The target is a DUF4269 domain-containing protein from a Bacteroidota bacterium. Its site combines a helix, neighbouring loops and exposed strands, and the binder is a nanobody.

Target sequence: MKQWRDLSYLPEGDEKQRDVYAAIQDSMLLKLLAAFDPILVGTYPIGIYLEESDIDIICQFFRIDHYGSVVLNSFSHLPDFEIKTKMIRGVESMIARFRFDGFKFEIFGQHTAVEEQYAYRHMVIEDMILSGRGEGFRKEVLILKEKGLSTEEAFALLLGIDGDPYENLLKFGT

Starting binder: DVQLQASGGGSVQAGGSLRLSCVASQNLSDDTEMGWYRQVPGSQRERVALIFRSLTAYAGSVEGRFTISRDNAKNSIYLQMNNLKPEDSAVYYCRAVSQREYWGQGTQVTVSS

This is the structural model for those sequences.
């Protein structure tokens, strides 16, 4: 199993992945959010990003106000900073966004352990599929995403998965 | 759309106090981020204070001197500015973030030595 918390794969990747690594390091994000088990997820780790793709970080909190205080103190000075709470599939979630080093960051927190959050689980299964299907499949995913499909929608279409991609992709191969 | 009306600016001597008010045209929940920004001619707007739920954040240059507060019953936020310094002189703007970002028209604060 890959260790996704170890970001050393990014400096070994393409130019965009190296830039993502530098932006995360320069922001001090992993150090500032260390108490909340921060992990980079989404499309940069698995190489299916678009030019405008966000840097997505997920976190676990136990006390939402404490977590929010740390997020505000750490990032609220940055350009385009926004923060909100939202119920997502029955789970109270705190979402912060800002710009740094030419990237849009999204910091997503829930009381759910990070390895149980949808974003982590999607990334893991998507990486497994990409590794098993090869470069041709990766290109097809990117073509569909350029046409406006979400990542999970693109995978579901190519794999013939019916229903809600968000839920049903997690069941692939079971 | 949300309309924001900022008021309460004016001229004071260094060491003085002012209280800014910002009234929203519609009810805003605690989940709406609101805040105060300021701008000096030729510079970018900078965040002075924000309030979100029970949480507040301040620029380092104003911490301990300024206090942001919210009154949801009046659809308002306030900025109590104490121990004002000449470098606090600026146009102050209120901001709300809901479905999108909304800005009020500014109110001038001038602090003389």
């Amino acid at each position: 199993m890959k260790q996704w918390r170890d970001l050393s794969y990014l400096p070994e990747g393409d130019e965009k992945q190296r830039d993502v690594y530098a932006a995360i390091q320069d922001s001090m994000l992993l150090k500032l959010l260390a108490a909340f088990d921060p992990i980079l997820v989404g499309t940069y780790p698995i190489g299916i990003y678009l030019e405008e793709s966000d840097i997505d970080i997920i976190c676990q909190f136990f006390r939402i106000d404490h977590y929010g205080s740390v997020v505000l103190n750490s990032f609220s000075h940055l350009p385009d900073f926004e923060i909100k709470t939202k119920m997502i599939r029955g789970v109270e979630s705190m979402i912060a966004r800002f710009r740094f080093d030419g990237f849009k960051f999204e910091i997503f927190g829930q009381h759910t352990a990070v390895e149980e959050q949808y974003a982590y689980r999607h990334m893991v299964i998507e990486d497994m599929i990409l590794s098993g299907r090869g470069e041709g499949f990766r290109k097809e995913v990117l073509i569909l995403k350029e046409k406006g499909l979400s990542t999970e929608e693109a995978f579901a279409l190519l794999l013939g998965i019916d229903g809600d991609p968000y839920e049903n992709l997690l069941k692939f191969g079971t | 759309d949300v309309q924001l009306q900022a008021s309460g600016g004016g001229s004071v001597q260094a060491g003085g106090s002012l209280r800014l008010s910002c009234v929203a045209s519609q009810n805003l929940s605690d989940d709406t981020e609101m805040g105060w920004y300021r701008q000096v001619p030729g510079s970018q707007r900078e965040r002075v204070a924000l309030i979100f739920r029970s949480l507040t954040a301040y620029a380092g240059s104003v911490e301990g001197r300024f206090t942001i507060s919210r009154d949801n019953a009046k659809n308002s936020i306030y900025l109590q500015m104490n121990n004002l310094k000449p470098e606090d002189s600026a146009v102050y703007y209120c901001r709300a973030v809901s479905q999108r970002e909304y800005w009020g028209q500014g109110t001038q604060v001038t602090v003389s030595s």

All structures and binding outcomes here are computed, with nothing measured experimentally. Numbering is sequential along each chain: residues cited from 64 to 94 are the target's, and all others are the binder's. Each round modifies the baseline, the best design so far.

## Round 1

In CDR2, Arg53 hydrogen-bonds to target Thr85 and salt-bridges Glu92, while Ser54 grazes Asp65. CDR3's Arg95 hydrogen-bonds to Phe81's backbone. How should p.Arg53Lys/p.Ser54Gly/p.Arg95Lys rank against the baseline?

Prediction: Far below, with no reliable pose. Lysine keeps the charge, so arginine's hydrogen-bonding geometry may matter, or glycine may loosen the loop.

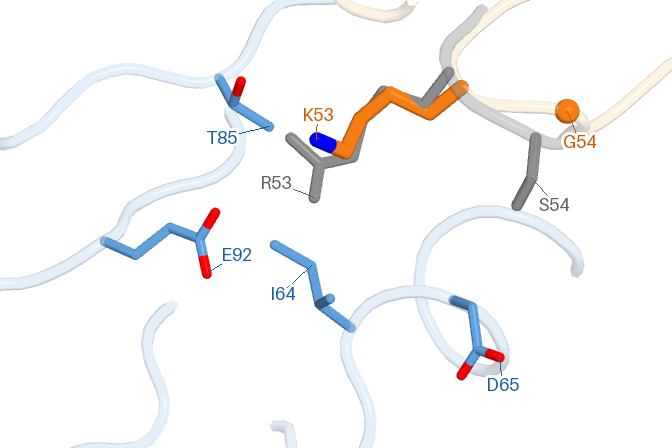
Binder p.Arg53Lys/p.Ser54Gly (old side chains gray, new orange) near target Asp65, Thr85 and Glu92 (blue). Throughout, dashed lines are the polar contacts of just the one model drawn; the text goes by what most predictions agree on, which may be fewer bonds.

## Round 2

In CDR2, Phe52 lies against target Ile83, Lys84 and Met94, and Ala57 brushes Ser76. Does p.Phe52Leu/p.Ala57Ser compromise binding?

Prediction: No, modelled binding strengthens greatly, making this the baseline. Leu52 keeps Ile83 and Lys84, while Ser57 meets Leu72 and hydrogen-bonds to Ser76. That added hydroxyl may help offset hydrogen bonds lost by binder Arg47 and Arg95, though neither replacement is tested alone. Binder Glu101 now approaches the like-charged Glu82.

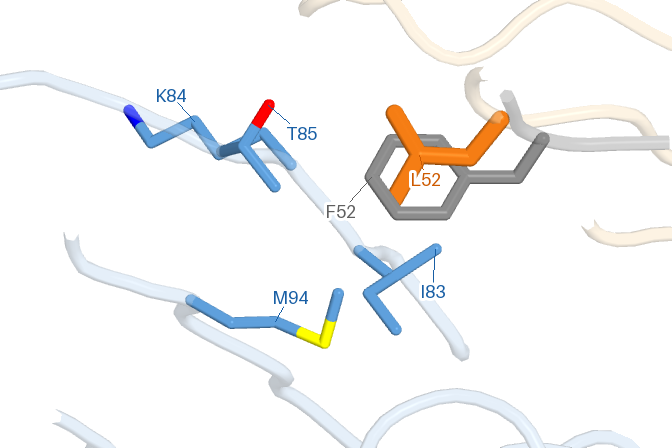
p.Phe52Leu beside target Ile83, Lys84 and Met94.

## Round 3

CDR1's Asp31 hydrogen-bonds to target Thr85, Leu52 contacts Ile83 and Lys84, and Arg95 now salt-bridges Glu82. Is p.Asp31Thr/p.Leu52Phe/p.Arg95Leu bad news?

Prediction: Yes, computed binding suffers badly. Phe52 regains Met94, but Thr31 only skims the strand and Leu95 has no lasting contact. The lost polar links probably outweigh the gains.

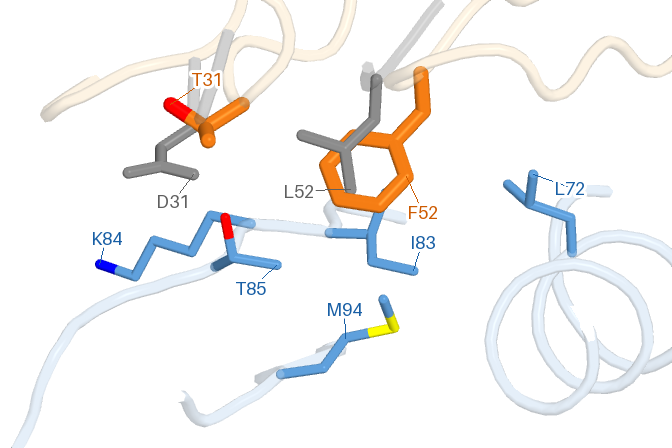
p.Asp31Thr/p.Leu52Phe near target Ile83, Thr85 and Met94.

## Round 4

Asp31 bonds to target Thr85, and Ser54 scarcely reaches Asp65. Where does p.Asp31Arg/p.Ser54Lys rank?

Prediction: Far below the baseline. Arg31 hydrogen-bonds to Thr85 only backbone to backbone, and Lys54 gains no salt bridge. Losing aspartate's side-chain bond may contribute.

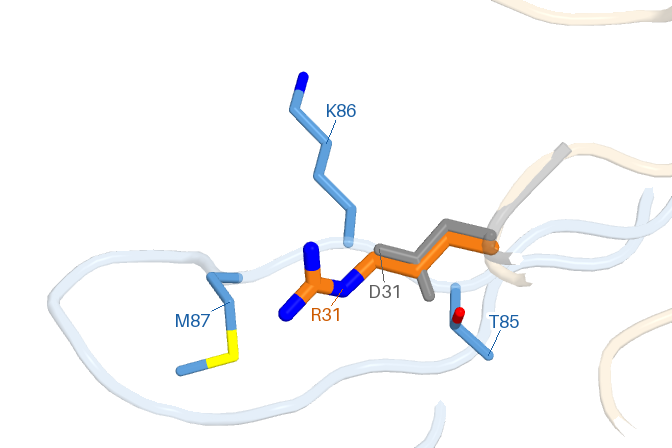
p.Asp31Arg beside target Thr85, Lys86 and Met87.

## Round 5

Asp31, Glu33 and Ser57 hydrogen-bond to target Thr85, Ile83's backbone and Ser76, respectively. Does p.Asp31Asn/p.Glu33Ile/p.Ser57Met weaken binding?

Prediction: Yes, severely in the model, and the pose is uncertain. Isoleucine's side chain cannot hydrogen-bond and methionine lacks serine's hydroxyl, so two anchors may disappear.

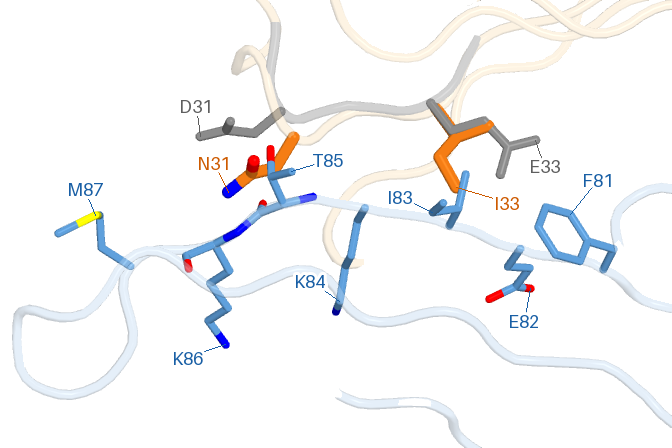
p.Asp31Asn/p.Glu33Ile overlaid on the earlier pose, near target Ile83 and Thr85.

## Round 6

Glu33 holds target Ile83's backbone, Arg53 pairs with Glu92, and Ser57 bonds to Ser76. Does p.Glu33Asp/p.Arg53Asp/p.Ser57Leu spell trouble?

Prediction: Yes, expected binding drops steeply, without a dependable pose. Asp33 may fall short, Asp53 may repel Glu92, and Leu57 offers no hydroxyl.

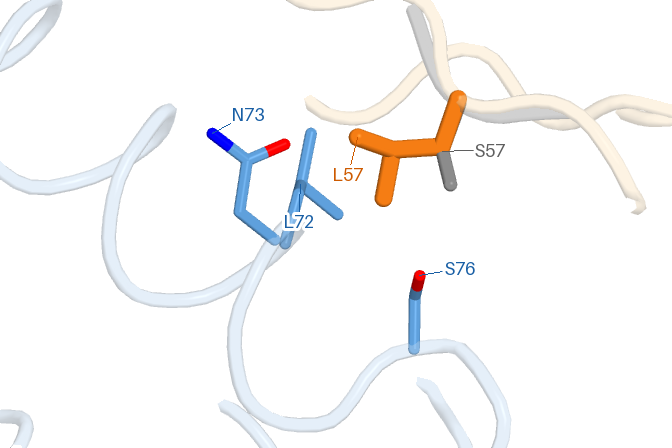
p.Ser57Leu overlaid on the earlier pose, near target Leu72 and Ser76.

## Round 7

CDR2's Leu50 rests on target Leu72 and Phe81, Arg53 meets Thr85 and Glu92, and Ser54 grazes Asp65. How does p.Leu50Trp/p.Arg53Leu/p.Ser54Pro compare with the baseline?

Prediction: It ranks far lower, its placement unresolved. Tryptophan's bulk, a lost charge pair or proline's rigidity could each be responsible.

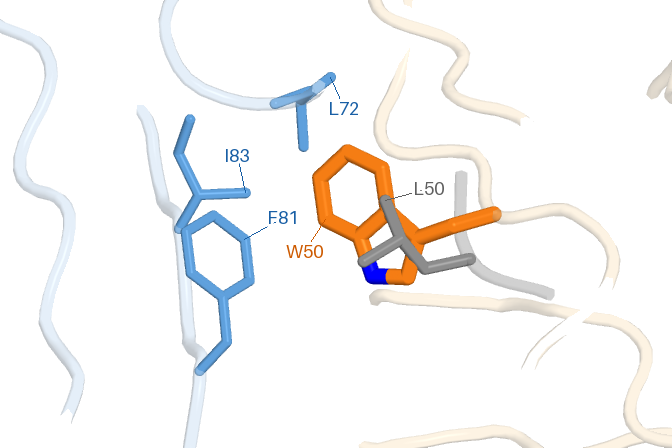
p.Leu50Trp beside target Leu72, Phe81 and Ile83.

## Round 8

Glu33 bonds to target Ile83's backbone, and Ser57 to Ser76. Is binding compromised by p.Glu33Tyr/p.Ser57Val?

Prediction: Yes, a large loss is computed, with no trustworthy pose. Tyrosine may fit poorly against the strand, and valine cannot replace serine's hydrogen bond.

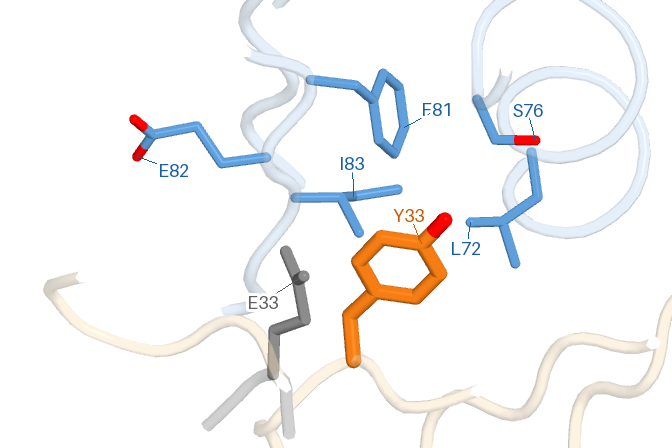
p.Glu33Tyr near target Phe81, Glu82 and Ile83.

## Round 9

Glu33 engages target Ile83, while CDR3's Arg100 has no stable partner. Is p.Glu33Gln/p.Arg100Asp bad for binding?

Prediction: Yes, modelled binding declines. Gln33 preserves the backbone bond, Asp100 stays unengaged, and binder Leu50 loses Leu72. The preserved bond may explain why this setback is milder.

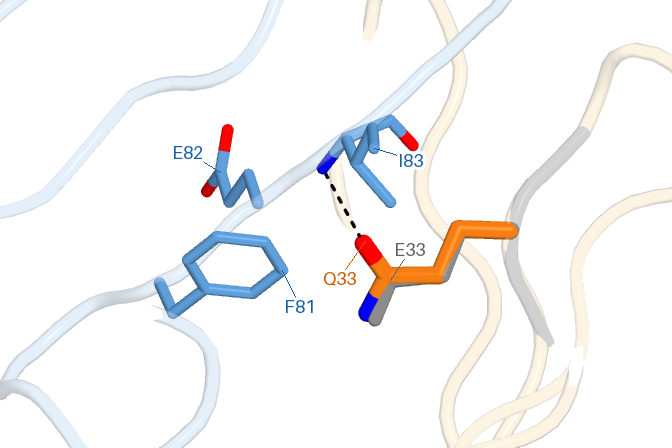
p.Glu33Gln beside target Phe81, Glu82 and Ile83.

## Round 10

Asp31 bonds to target Thr85, and CDR2's Thr56 brushes Leu72. Where should p.Asp31Tyr/p.Thr56Tyr be placed?

Prediction: Far below the baseline, with no convincing pose. Two large rings may be hard to accommodate where small polar groups sit.

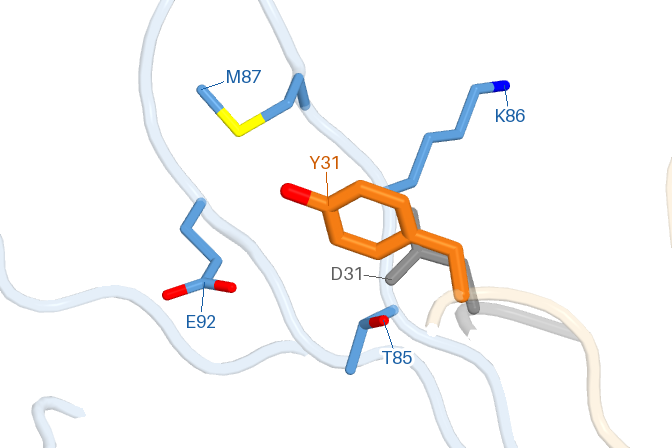
p.Asp31Tyr near target Thr85 and Glu92.

## Round 11

Glu33 bonds to target Ile83's backbone, and Leu52 touches Ile83 and Lys84. Does p.Glu33Pro/p.Leu52Ile impair binding?

Prediction: Yes, expected binding falls sharply, leaving the pose unsettled. Proline removes the bonding side chain and may distort the binder's backbone; isoleucine's share cannot be separated.

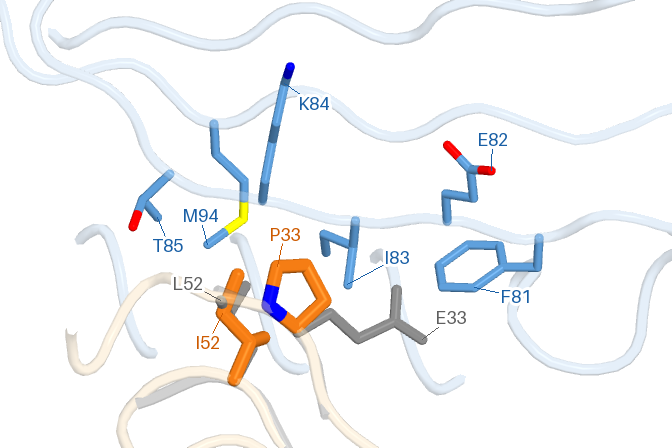
p.Glu33Pro/p.Leu52Ile overlaid on the earlier pose, near target Ile83 and Lys84.

## Round 12

Arg53 salt-bridges target Glu92, and Ser54 lightly touches Asp65. Is p.Arg53Ile/p.Ser54Arg bad news?

Prediction: Yes, computed binding suffers greatly, and no clear pose emerges. An arginine one position along apparently cannot stand in for Arg53.

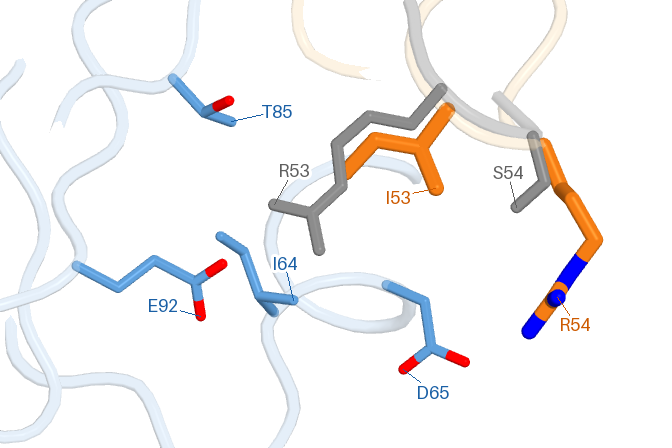
p.Arg53Ile/p.Ser54Arg near target Asp65 and Glu92.

## Round 13

Asp31 bonds to target Thr85, Thr56 skims Leu72, and Arg95 pairs with Glu82. How does p.Asp31Thr/p.Thr56Trp/p.Arg95Leu rank?

Prediction: Far below the baseline, with doubtful placement. Two replacements recur from round 3, suggesting the same polar losses.

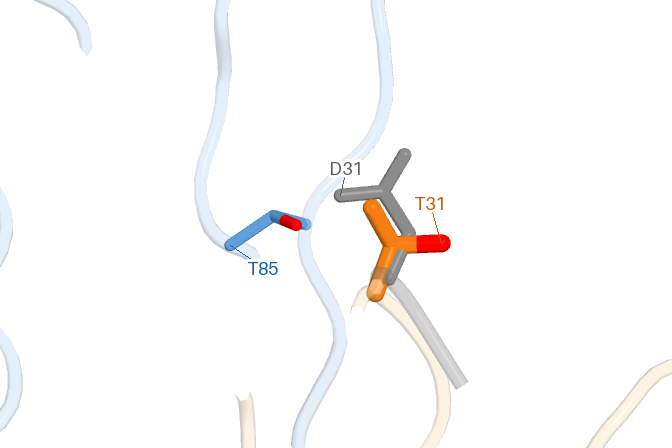
p.Asp31Thr beside target Thr85.

## Round 14

Leu50 contacts target Leu72 and Phe81, while Ser57 contacts Leu72 and Ser76. Does p.Leu50Tyr/p.Ser57Trp compromise binding?

Prediction: Yes, heavily in the model, which finds no secure pose. Two aromatic rings probably crowd the surface around Leu72.

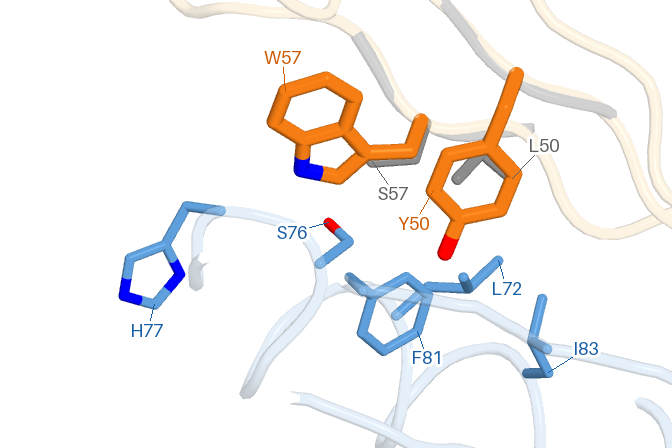
p.Leu50Tyr/p.Ser57Trp overlaid on the earlier pose, near target Leu72, Ser76 and Phe81.

## Round 15

Asp31 holds target Thr85, Leu50 covers Leu72 and Phe81, and Arg95 pairs with Glu82. Does p.Asp31Glu/p.Leu50Val/p.Arg95Tyr spell trouble?

Prediction: Yes, expected binding is much poorer and the pose unreliable. Glutamate may overreach, valine may underfill, and tyrosine cannot form the salt bridge.

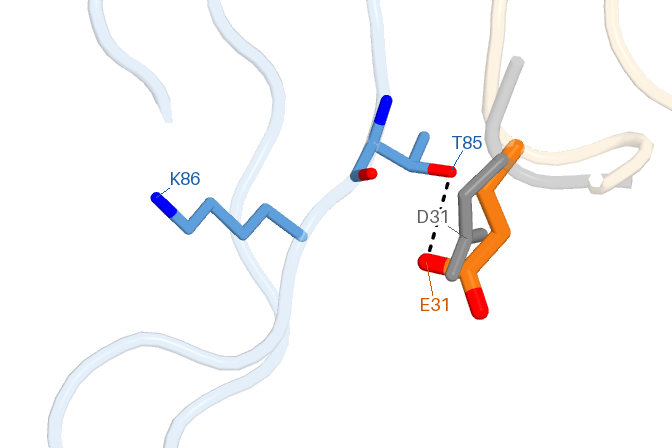
p.Asp31Glu beside target Thr85 and Lys86.

## Round 16

Leu52 touches target Ile83 and Lys84. In CDR3, Gln99 lacks a regular partner and Glu101 sits near Glu82. Where does p.Leu52Ile/p.Gln99Asp/p.Glu101Ser rank?

Prediction: Above the baseline, which it replaces. Ile52 keeps both contacts, Asp99 remains unengaged, and Ser101 just brushes Glu82. Binder Arg53 adds packing against Ile64 and a salt bridge to Asp65. These gains and reduced charge repulsion plausibly help, though no replacement earns sole credit.

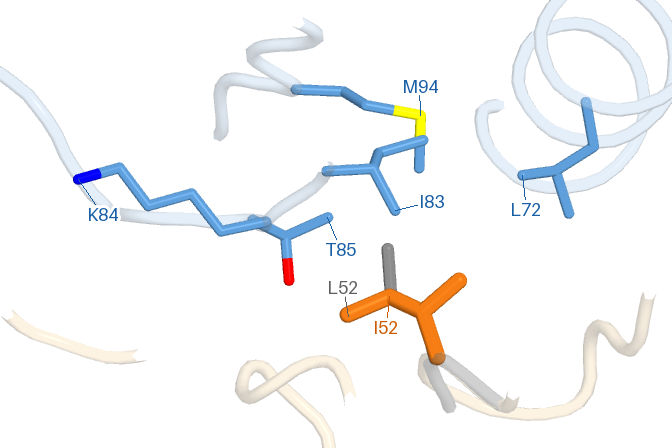
p.Leu52Ile beside target Ile83 and Lys84.

## Round 17

Asp31 bonds to target Thr85 through both backbone and side chain, and Thr56 grazes Leu72. Does p.Asp31Tyr/p.Thr56Val weaken binding?

Prediction: Yes, the computed loss is large. Tyr31 keeps a backbone bond to Thr85 and hydrogen-bonds to Glu92, Val56 still grazes Leu72, and binder Arg53 leaves Thr85. A looser grip on Thr85 may be the cost.

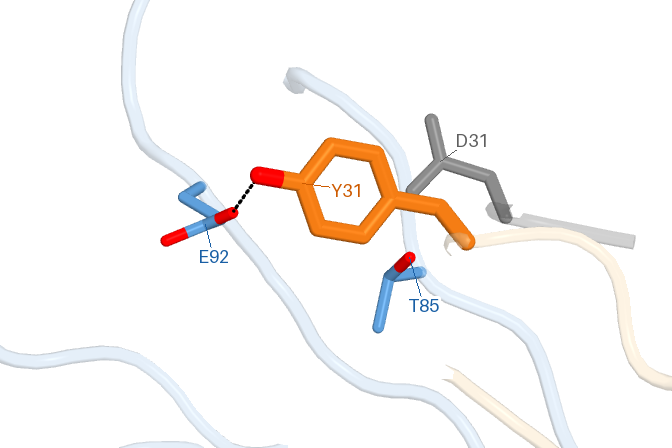
p.Asp31Tyr beside target Thr85 and Glu92.

## Round 18

Thr32 in CDR1 and Tyr58 in CDR2 make no persistent target contact, while CDR3's Ser98 skims Lys84. Is p.Thr32Ile/p.Tyr58Gln/p.Ser98Gly bad news?

Prediction: No, modelled binding rises, and this becomes the baseline. None of the new residues steadily touches the target, so contacts do not explain the gain.

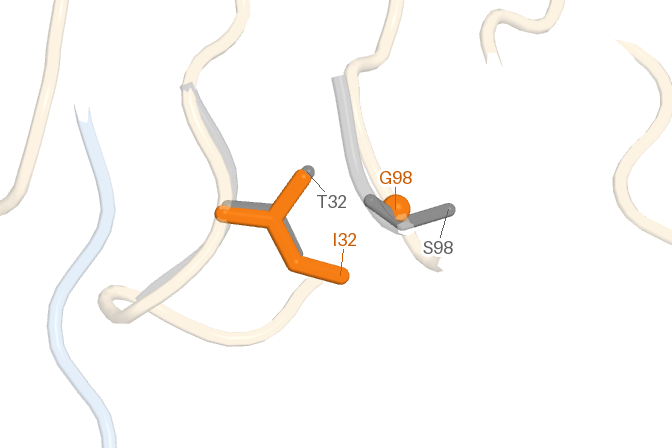
p.Thr32Ile/p.Ser98Gly, with no target residue close enough to draw.

## What the target favors

The best design carries forward rounds 2, 16 and 18: p.Thr32Ile/p.Phe52Ile/p.Ala57Ser/p.Tyr58Gln/p.Ser98Gly/p.Gln99Asp/p.Glu101Ser. It is predicted to bind far better than the start, with a confidently modelled interface.

Final binder: DVQLQASGGGSVQAGGSLRLSCVASQNLSDDIEMGWYRQVPGSQRERVALIIRSLTSQAGSVEGRFTISRDNAKNSIYLQMNNLKPEDSAVYYCRAVGDRSYWGQGTQVTVSS

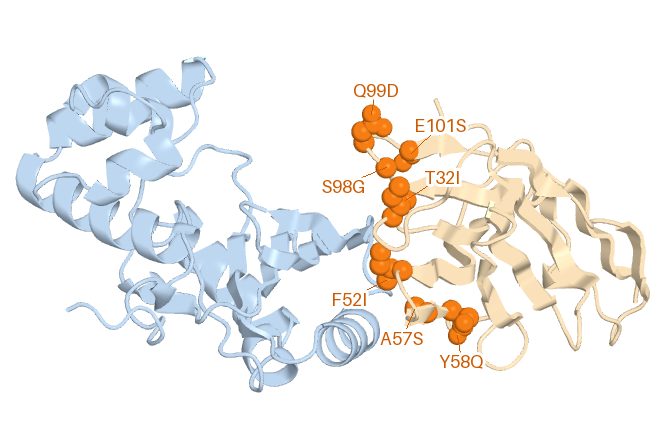
The final complex, with the target pale blue, the binder pale orange and side chains differing from the start as orange spheres.

Along the target's strand, the predictions favor hydrogen-bonding carboxylates: binder Asp31 for Thr85, and Glu33 for Ile83's backbone. Target acids suit arginines, with Arg53 facing Asp65 and Glu92, and Arg95 facing Glu82.

Medium-sized aliphatic side chains supply the packing: binder Leu50 on Leu72 and Phe81, Ile52 on Ile83 and Lys84, Leu55 along the helix, and Val97 on Glu82. Target Ser76 takes hydrogen bonds from the small Ser57 and, through its backbone, from framework Arg47.

The predictions argue against removing the polar anchors, adding bulk at binder positions 31, 50 or 57, and perhaps leaving an acid near target Glu82. Because every round combines replacements, these preferences for individual positions remain inferences.